The starting design was a 64-residue helical minibinder, modelled with its first two helices lying against a recombinase. All binding effects described here, like the structures behind them, come from computation and were not measured.

Target sequence: MTVWIRSRVQMPNYVKESIRSLVKSICDKDVDVSIALHKESKTDQQRKYFWTLVKELRSVMKNGQTENDVYLHLLRIYGTSDFISLPSDQVHLARACYRIVEVQNKKEFVNKENECITVCTLRCWKGLSEYDTNEACMLIDGAVEECKSLGIPTDTPDEIRKMKELWGIEL

Starting binder sequence: MTAEEILERLEIFIEAMRDEGRSLTQPQRRVFRAGLNTIASYAIENGNVDLLRRLVELAREVAQ

Computed backbone of the complex, before any changes:
Amino acid sequence: MTVWIRSRVQMPNYVKESIRSLVKSICDKDVDVSIALHKESKTDQQRKYFWTLVKELRSVMKNGQTENDVYLHLLRIYGTSDFISLPSDQVHLARACYRIVEVQNKKEFVNKENECITVCTLRCWKGLSEYDTNEACMLIDGAVEECKSLGIPTDTPDEIRKMKELWGIEL
Amino acid sequence: MTAEEILERLEIFIEAMRDEGRSLTQPQRRVFRAGLNTIASYAIENGNVDLLRRLVELAREVAQ
């Protein structure tokens, strides 16, 4: 396939040089190139709405909780978690990949070389940026319920239903 | 803990799971791959060929 590039856009030289380098690297390969104006994704809209709820929840909480404190609270209760077994001295590997890591238990066993290994079972929650549209919707639903329980005005059920339809959530 | 020590402990753990007939779960593989990639970047920057060789061997186990 031949690469065809046509542009009427003014751009800085470093962008032009990057494009030239890319073309050279793919000149023997068939590729498709598309250019489009940036459009806010469904998960971008969900993240913005979620942070609005976090701010509202924080506004009524005592003791100077931060937005981050409220966020982590909601992740623990309504968020998606994984359970992972690791050697007890390798927990830092999980903390590099997950937003929240909690040790659930520790067990010891001996392998066939008579080496004693202590293994942790961890419950790990990913950060909001990794949520798909369904997972984010569940987190938002939880945040809305927390707002209702504290007497914070929320969008009406009809408004929320319309947002879910825009996000492609099946009811 | 050094990169070599981390690799050794992971090798021992994976071998123990294999001896019990257990496969790594996808979340475990994600975590191990991320850790190995970090060590690989370090080994490349320092030109540590022996460490890179060990990483390739272990990465093969984790990728499956």

Residues numbered above 64 below belong to the target, and the rest to the binder. Binder helix 1 lay across the target's strands, with I12 against I117, F13 against P87 and V119, and A16 against F109. It also formed salt bridges from R9 to D89 and from D19 to K112. Helix 2 placed V31 and F32 on a hydrophobic patch around target L86, with polar contacts from Q28 and R30 nearby. Each mutant was built on the current lead, initially this design, and compared with it.

Q28D altered a helix 2 glutamine that hydrogen-bonded to the backbone of target S85. The mutation was predicted to be strongly deleterious, and no reliable binding mode emerged. Aspartate is one methylene shorter and may have been unable to reach the strand.

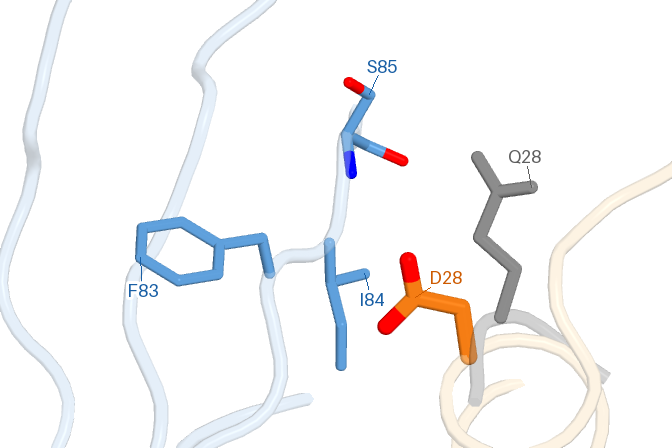
Q28D overlaid on the earlier pose near F83, I84 and S85, with the old side chain in gray, the new one in orange and target residues in blue. Throughout, dashed lines are the polar contacts of just the one model drawn; the discussion ignores those that don't recur across predictions.

V31M replaced the valine nestled among target L86, L93, A94, C97 and Y98. This mutant ranked far lower and could not be placed on the target with confidence. The pocket probably suits a compact, branched side chain better than a long, flexible one.

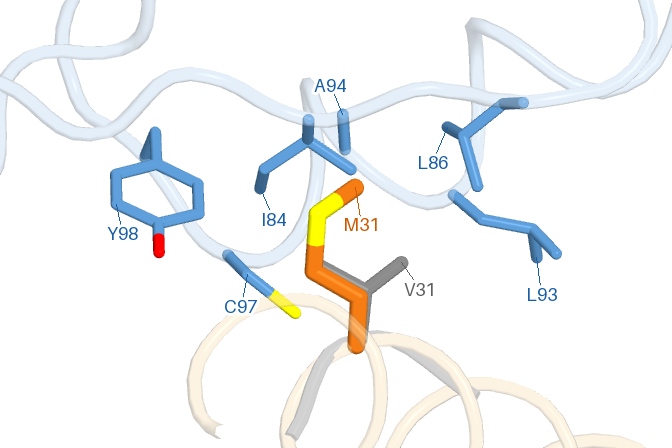
V31M overlaid on the earlier pose among target I84, L86, L93, A94, C97 and Y98.

R30D reversed the charge of an arginine that formed a salt bridge with target E130 and a hydrogen bond to the C97 backbone. It came out behind in the prediction. D30 made no lasting contact, although binder R9 picked up target Q90. A short acid can replace neither of the arginine's interactions, which likely explains the decline.

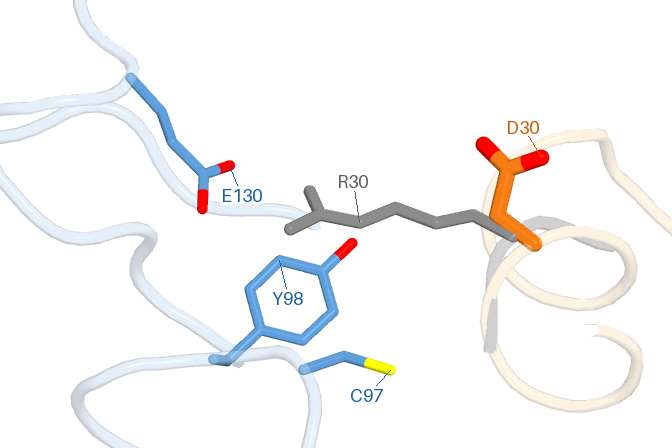
R30D with target C97, Y98 and E130.

P27L changed the helix 2 proline that rested on target D82 and I84. The prediction put it far behind, with no dependable pose. Leucine may be too bulky here, or the proline's rigid ring may help shape the start of the helix.

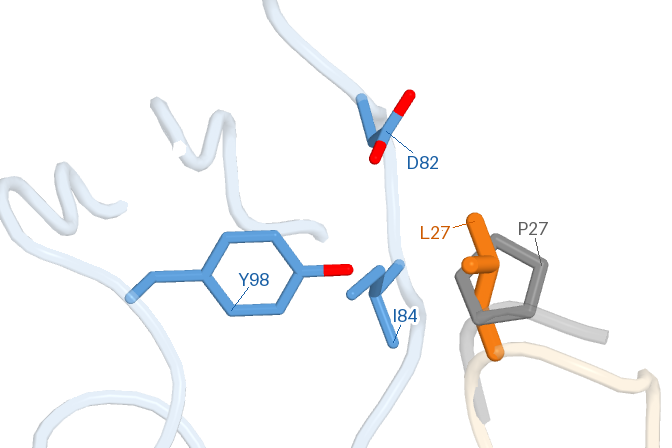
P27L with target D82, I84 and Y98.

V31F put an aromatic ring in place of the valine facing target L86, L93, A94, C97 and Y98. It was predicted to be highly deleterious, and its docking was uncertain. As with methionine, added hydrophobic bulk seemed to be more than the pocket could hold.

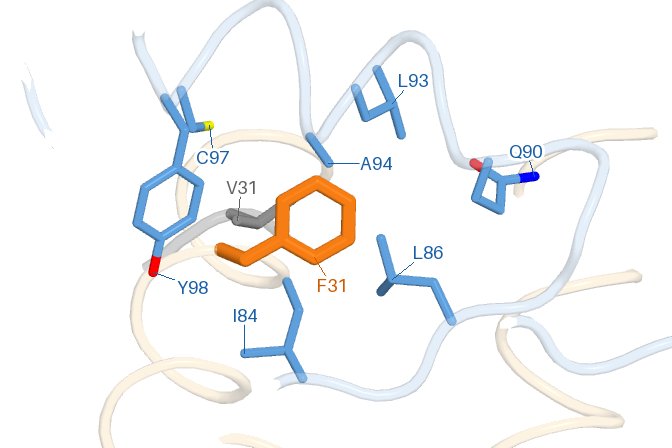
V31F amid target I84, L86, Q90, L93, A94, C97 and Y98.

R30Q substituted a neutral amide for the arginine linked to target C97 and E130. The mutant ranked lower. Q30 found no stable partner, and binder A16 lost contact with target F109. Since a neutral residue also fell short, the cost at this position probably comes from losing arginine's reach and positive charge, and not just from introducing an acid.

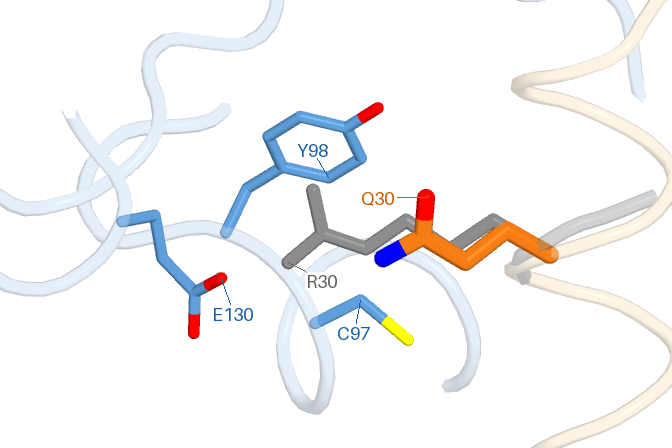
R30Q with target C97, Y98 and E130.

V31G removed the side chain that sat between target L86, L93, A94, C97 and Y98. This mutant fell far behind in the prediction and had no well-defined binding mode. Glycine would leave the pocket empty and could loosen the helix, so the site appeared to need filling as well as a close fit.

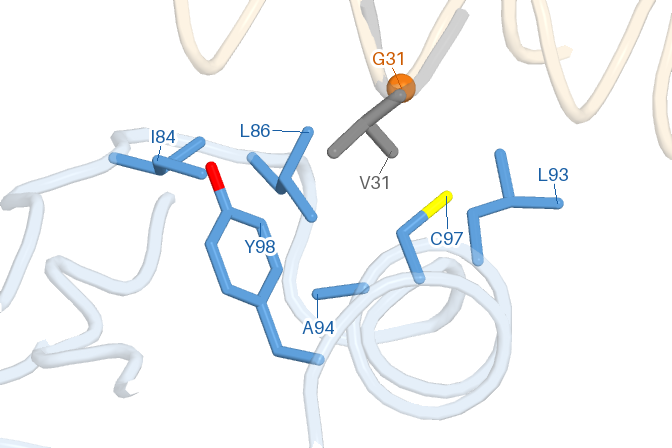
V31G overlaid on the earlier pose among target I84, L86, L93, A94, C97 and Y98.

Q28E exchanged the amide bonded to the target S85 backbone for an acid of the same length. It was predicted to be beneficial and became the current lead. E28 kept the hydrogen bond and also lay against I84. Elsewhere, binder I6 and R9 reached target Q90 and R9 reached I117, while P27 left I84 and R30 lost its bond to C97. A carboxylate is a good acceptor for a backbone NH, and the contrast with aspartate suggests that it needs glutamate's length to get there.

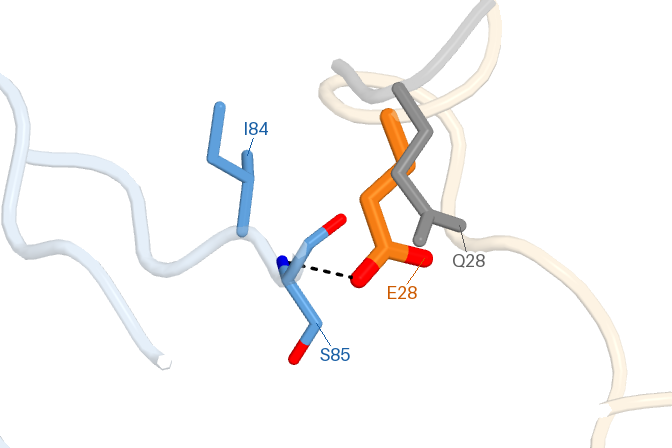
Q28E beside target I84 and S85.

E20Y changed a helix 1 glutamate that leaned on target F109 in the new lead. The predicted effect was neutral, and the mutation was not kept. Y20 retained the F109 contact and added a hydrogen bond to K107, which may have been too exposed to contribute much.

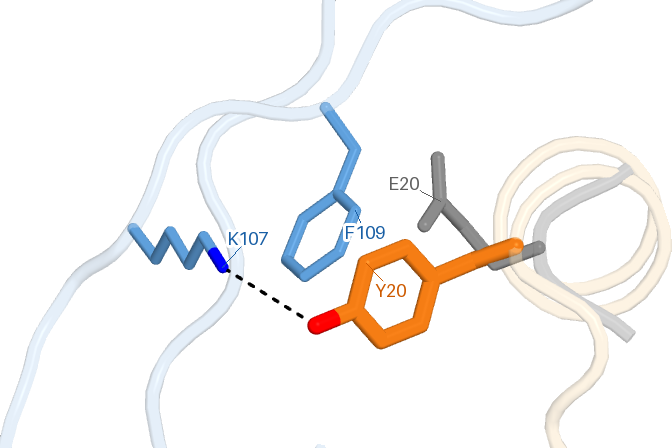
E20Y with target K107 and F109.

F13M replaced the helix 1 ring that covered target S85, L86, P87 and V119. It ranked much lower, and the complex could no longer be modelled reliably. Methionine is hydrophobic, but probably lacks the broad, rigid surface that fitted this patch.

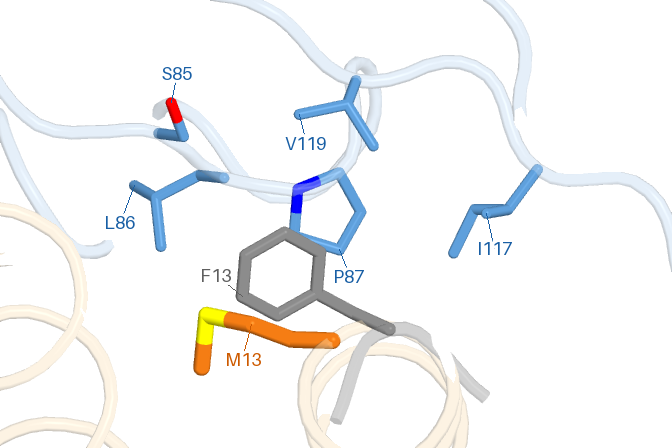
F13M overlaid on the earlier pose near target S85, L86, P87, I117 and V119.

G35A added a methyl group to a helix 2 glycine that only grazed target L93. The mutant came out ahead in the prediction and took over as the current lead. A35 sat against L93 and binder R30 regained its bond to the C97 backbone, while F13 drew away from target L86 and V31 from I84. The methyl probably filled a small gap, and alanine also favors a helix more than glycine does.

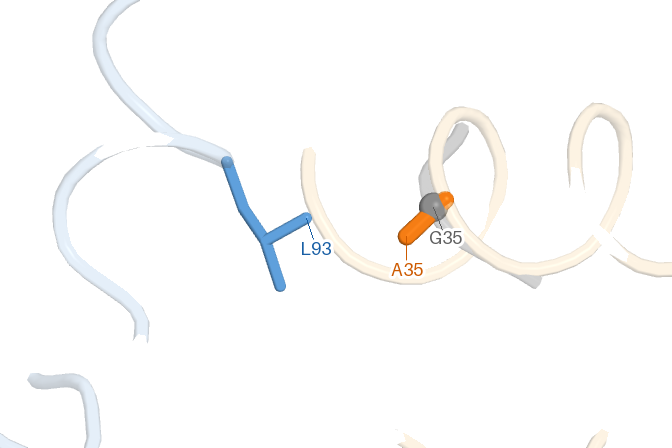
G35A next to target L93.

M1Q altered the binder's N-terminal methionine, which touched target D89. It ranked higher and was carried forward with Q28E/G35A as the current lead. Q1 formed hydrogen bonds to Q90 and H92, suggesting that an amide suits this polar rim better than a hydrophobic side chain.

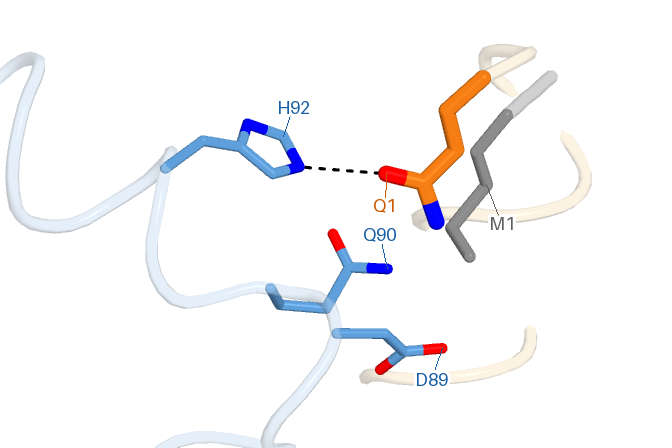
M1Q with target D89, Q90 and H92.

I12P placed proline in helix 1, where isoleucine lay against target E115 and I117. The mutation was predicted to be deleterious. P12 made only slight contact with I117. Binder R9 lost I117, M17 lost F109, and D19 lost a hydrogen bond to the K112 backbone. Losses spread along the helix in this way would fit a distortion caused by proline.

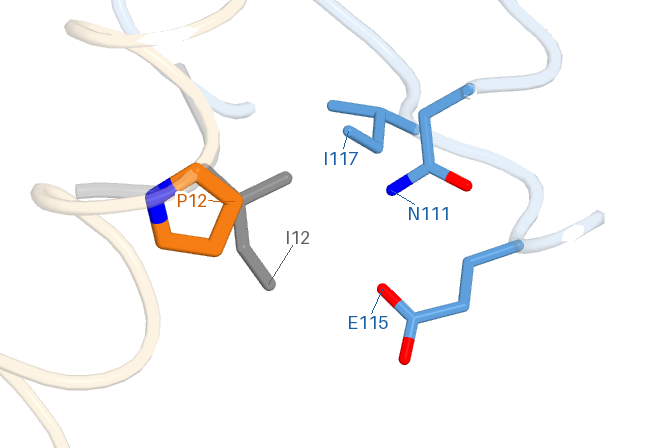
I12P with target N111, E115 and I117.

E20A shortened the glutamate resting on target F109. It ranked about level with the current lead, which was retained. A20 scarcely reached F109, so this contact appeared to matter little.

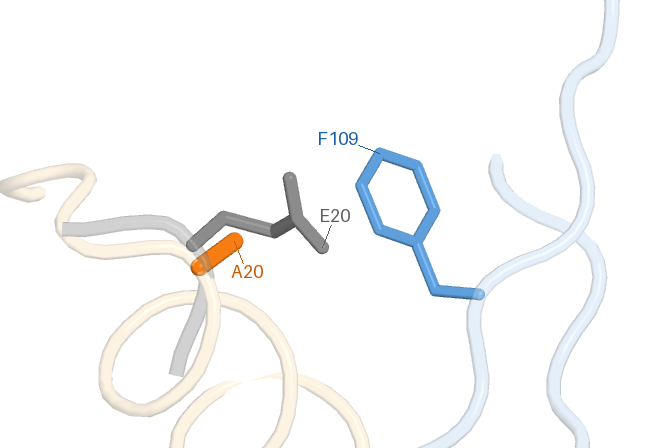
E20A beside target F109.

V31F was tried again, now in the M1Q/Q28E/G35A background, where the valine still contacted target L86, L93, A94, C97 and Y98. Once more it came out far behind in the prediction, without a trustworthy pose. The accumulated mutations had apparently made no room for a ring.

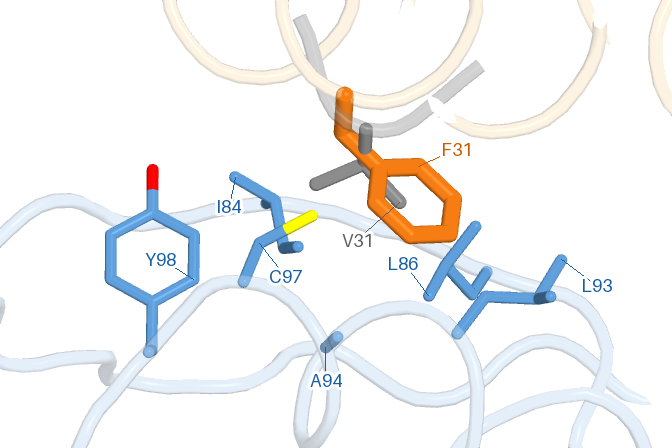
V31F overlaid on the earlier pose among target I84, L86, L93, A94, C97 and Y98.

F13G stripped away the ring that lay on target S85, P87 and V119. The predicted effect was severely deleterious, and the binder's position became uncertain. Glycine offers nothing to cover the patch and may also have destabilized helix 1.

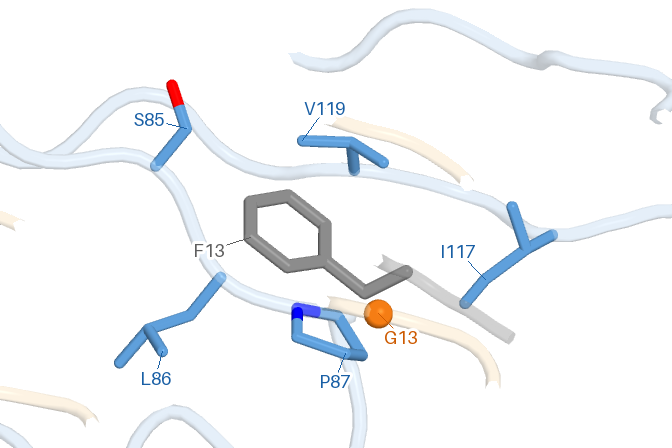
F13G overlaid on the earlier pose near target S85, L86, P87, I117 and V119.

R9H replaced an arginine that formed a salt bridge with target D89 and lay along Q90 and I117. This mutant ranked far lower. H9 still touched and hydrogen-bonded to D89, but the salt bridge and the other contacts were gone. Binder Q1 switched its bond from Q90 to D89, and I12 lost target E115. Being shorter and mostly uncharged, histidine probably could not both pair with the acid and span the neighboring surface.

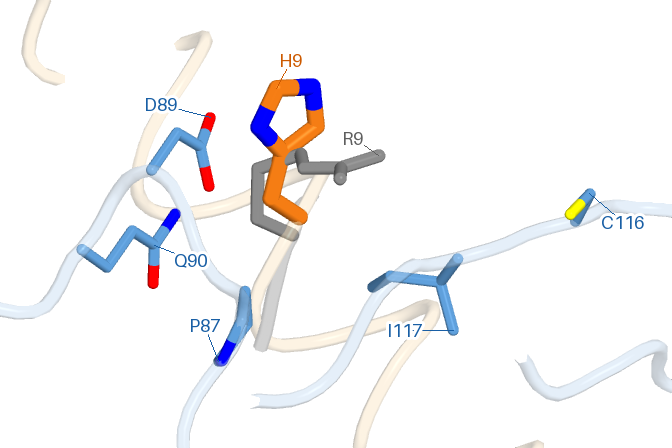
R9H with target P87, D89, Q90, C116 and I117.

F13L put a branched aliphatic side chain in place of the ring on target S85, P87 and V119. It came out behind in the prediction, though by less than methionine or glycine had. L13 kept P87 and V119 and touched L86 instead of S85, while binder R9 gained P87 and M17 lost F109. Leucine seemed to supply enough compact bulk to hold the pose without fully replacing the ring.

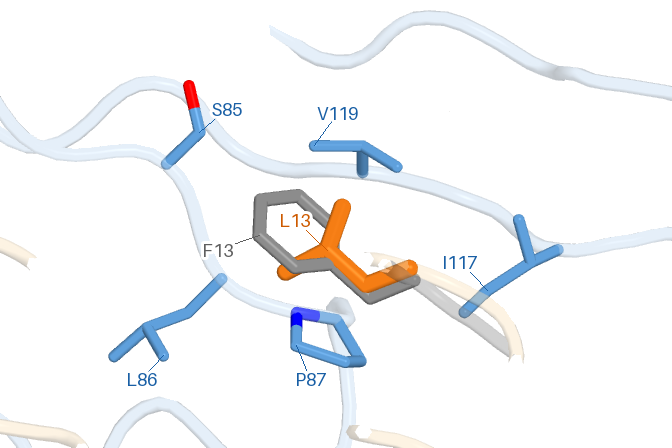
F13L with target S85, L86, P87, I117 and V119.

E20V introduced valine at the glutamate adjoining target F109. It was predicted to be neutral and was not adopted. V20 maintained the contact, and together with tyrosine and alanine it pointed to a position largely indifferent to size and charge.

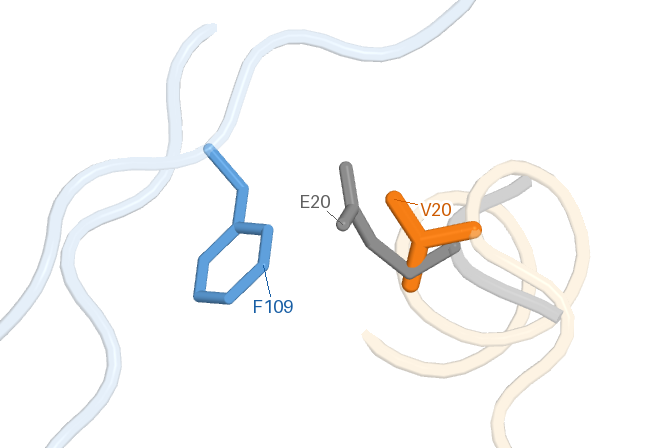
E20V beside target F109.

The best design overall was M1Q/Q28E/G35A, which ranked far higher than the starting design and had a confidently predicted interface.

Final binder sequence: QTAEEILERLEIFIEAMRDEGRSLTQPERRVFRAALNTIASYAIENGNVDLLRRLVELAREVAQ

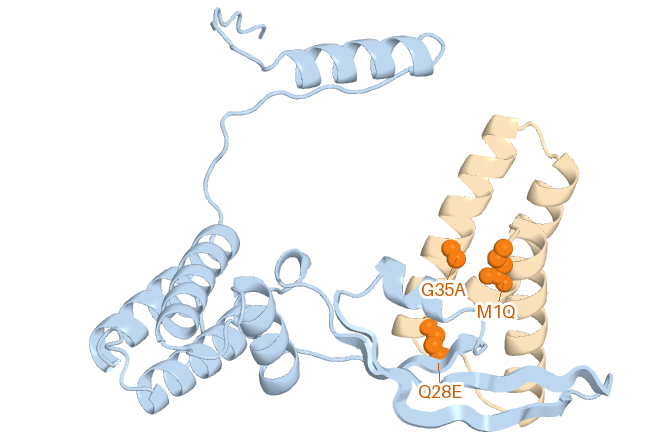
The whole final complex, with the target in pale blue, the binder in pale orange and the side chains changed by M1Q/Q28E/G35A as orange spheres.

Against this target, the predictions favor a binder anchored by closely fitted hydrophobic side chains: valine at position 31 in the pocket formed by target L86, L93, A94, C97 and Y98, and phenylalanine at position 13 over P87 and V119. Around these, they favor proline at 27 near D82, isoleucine at 12 on I117, and alanine at 35 against L93. The preferred polar residues are long ones, namely arginine at 9 for target D89, arginine at 30 for E130 and the C97 backbone, glutamate at 28 for the S85 backbone, and glutamine at 1 for Q90 and H92. Position 20 tolerated every replacement tried. Binder E15 remained close to the like charges of target E113 and E115, but was not tested. The predictions argue against enlarging or emptying position 31, giving up the ring at 13, shortening the side chains at 9, 28 or 30, replacing P27 with leucine, or putting proline in the middle of helix 1.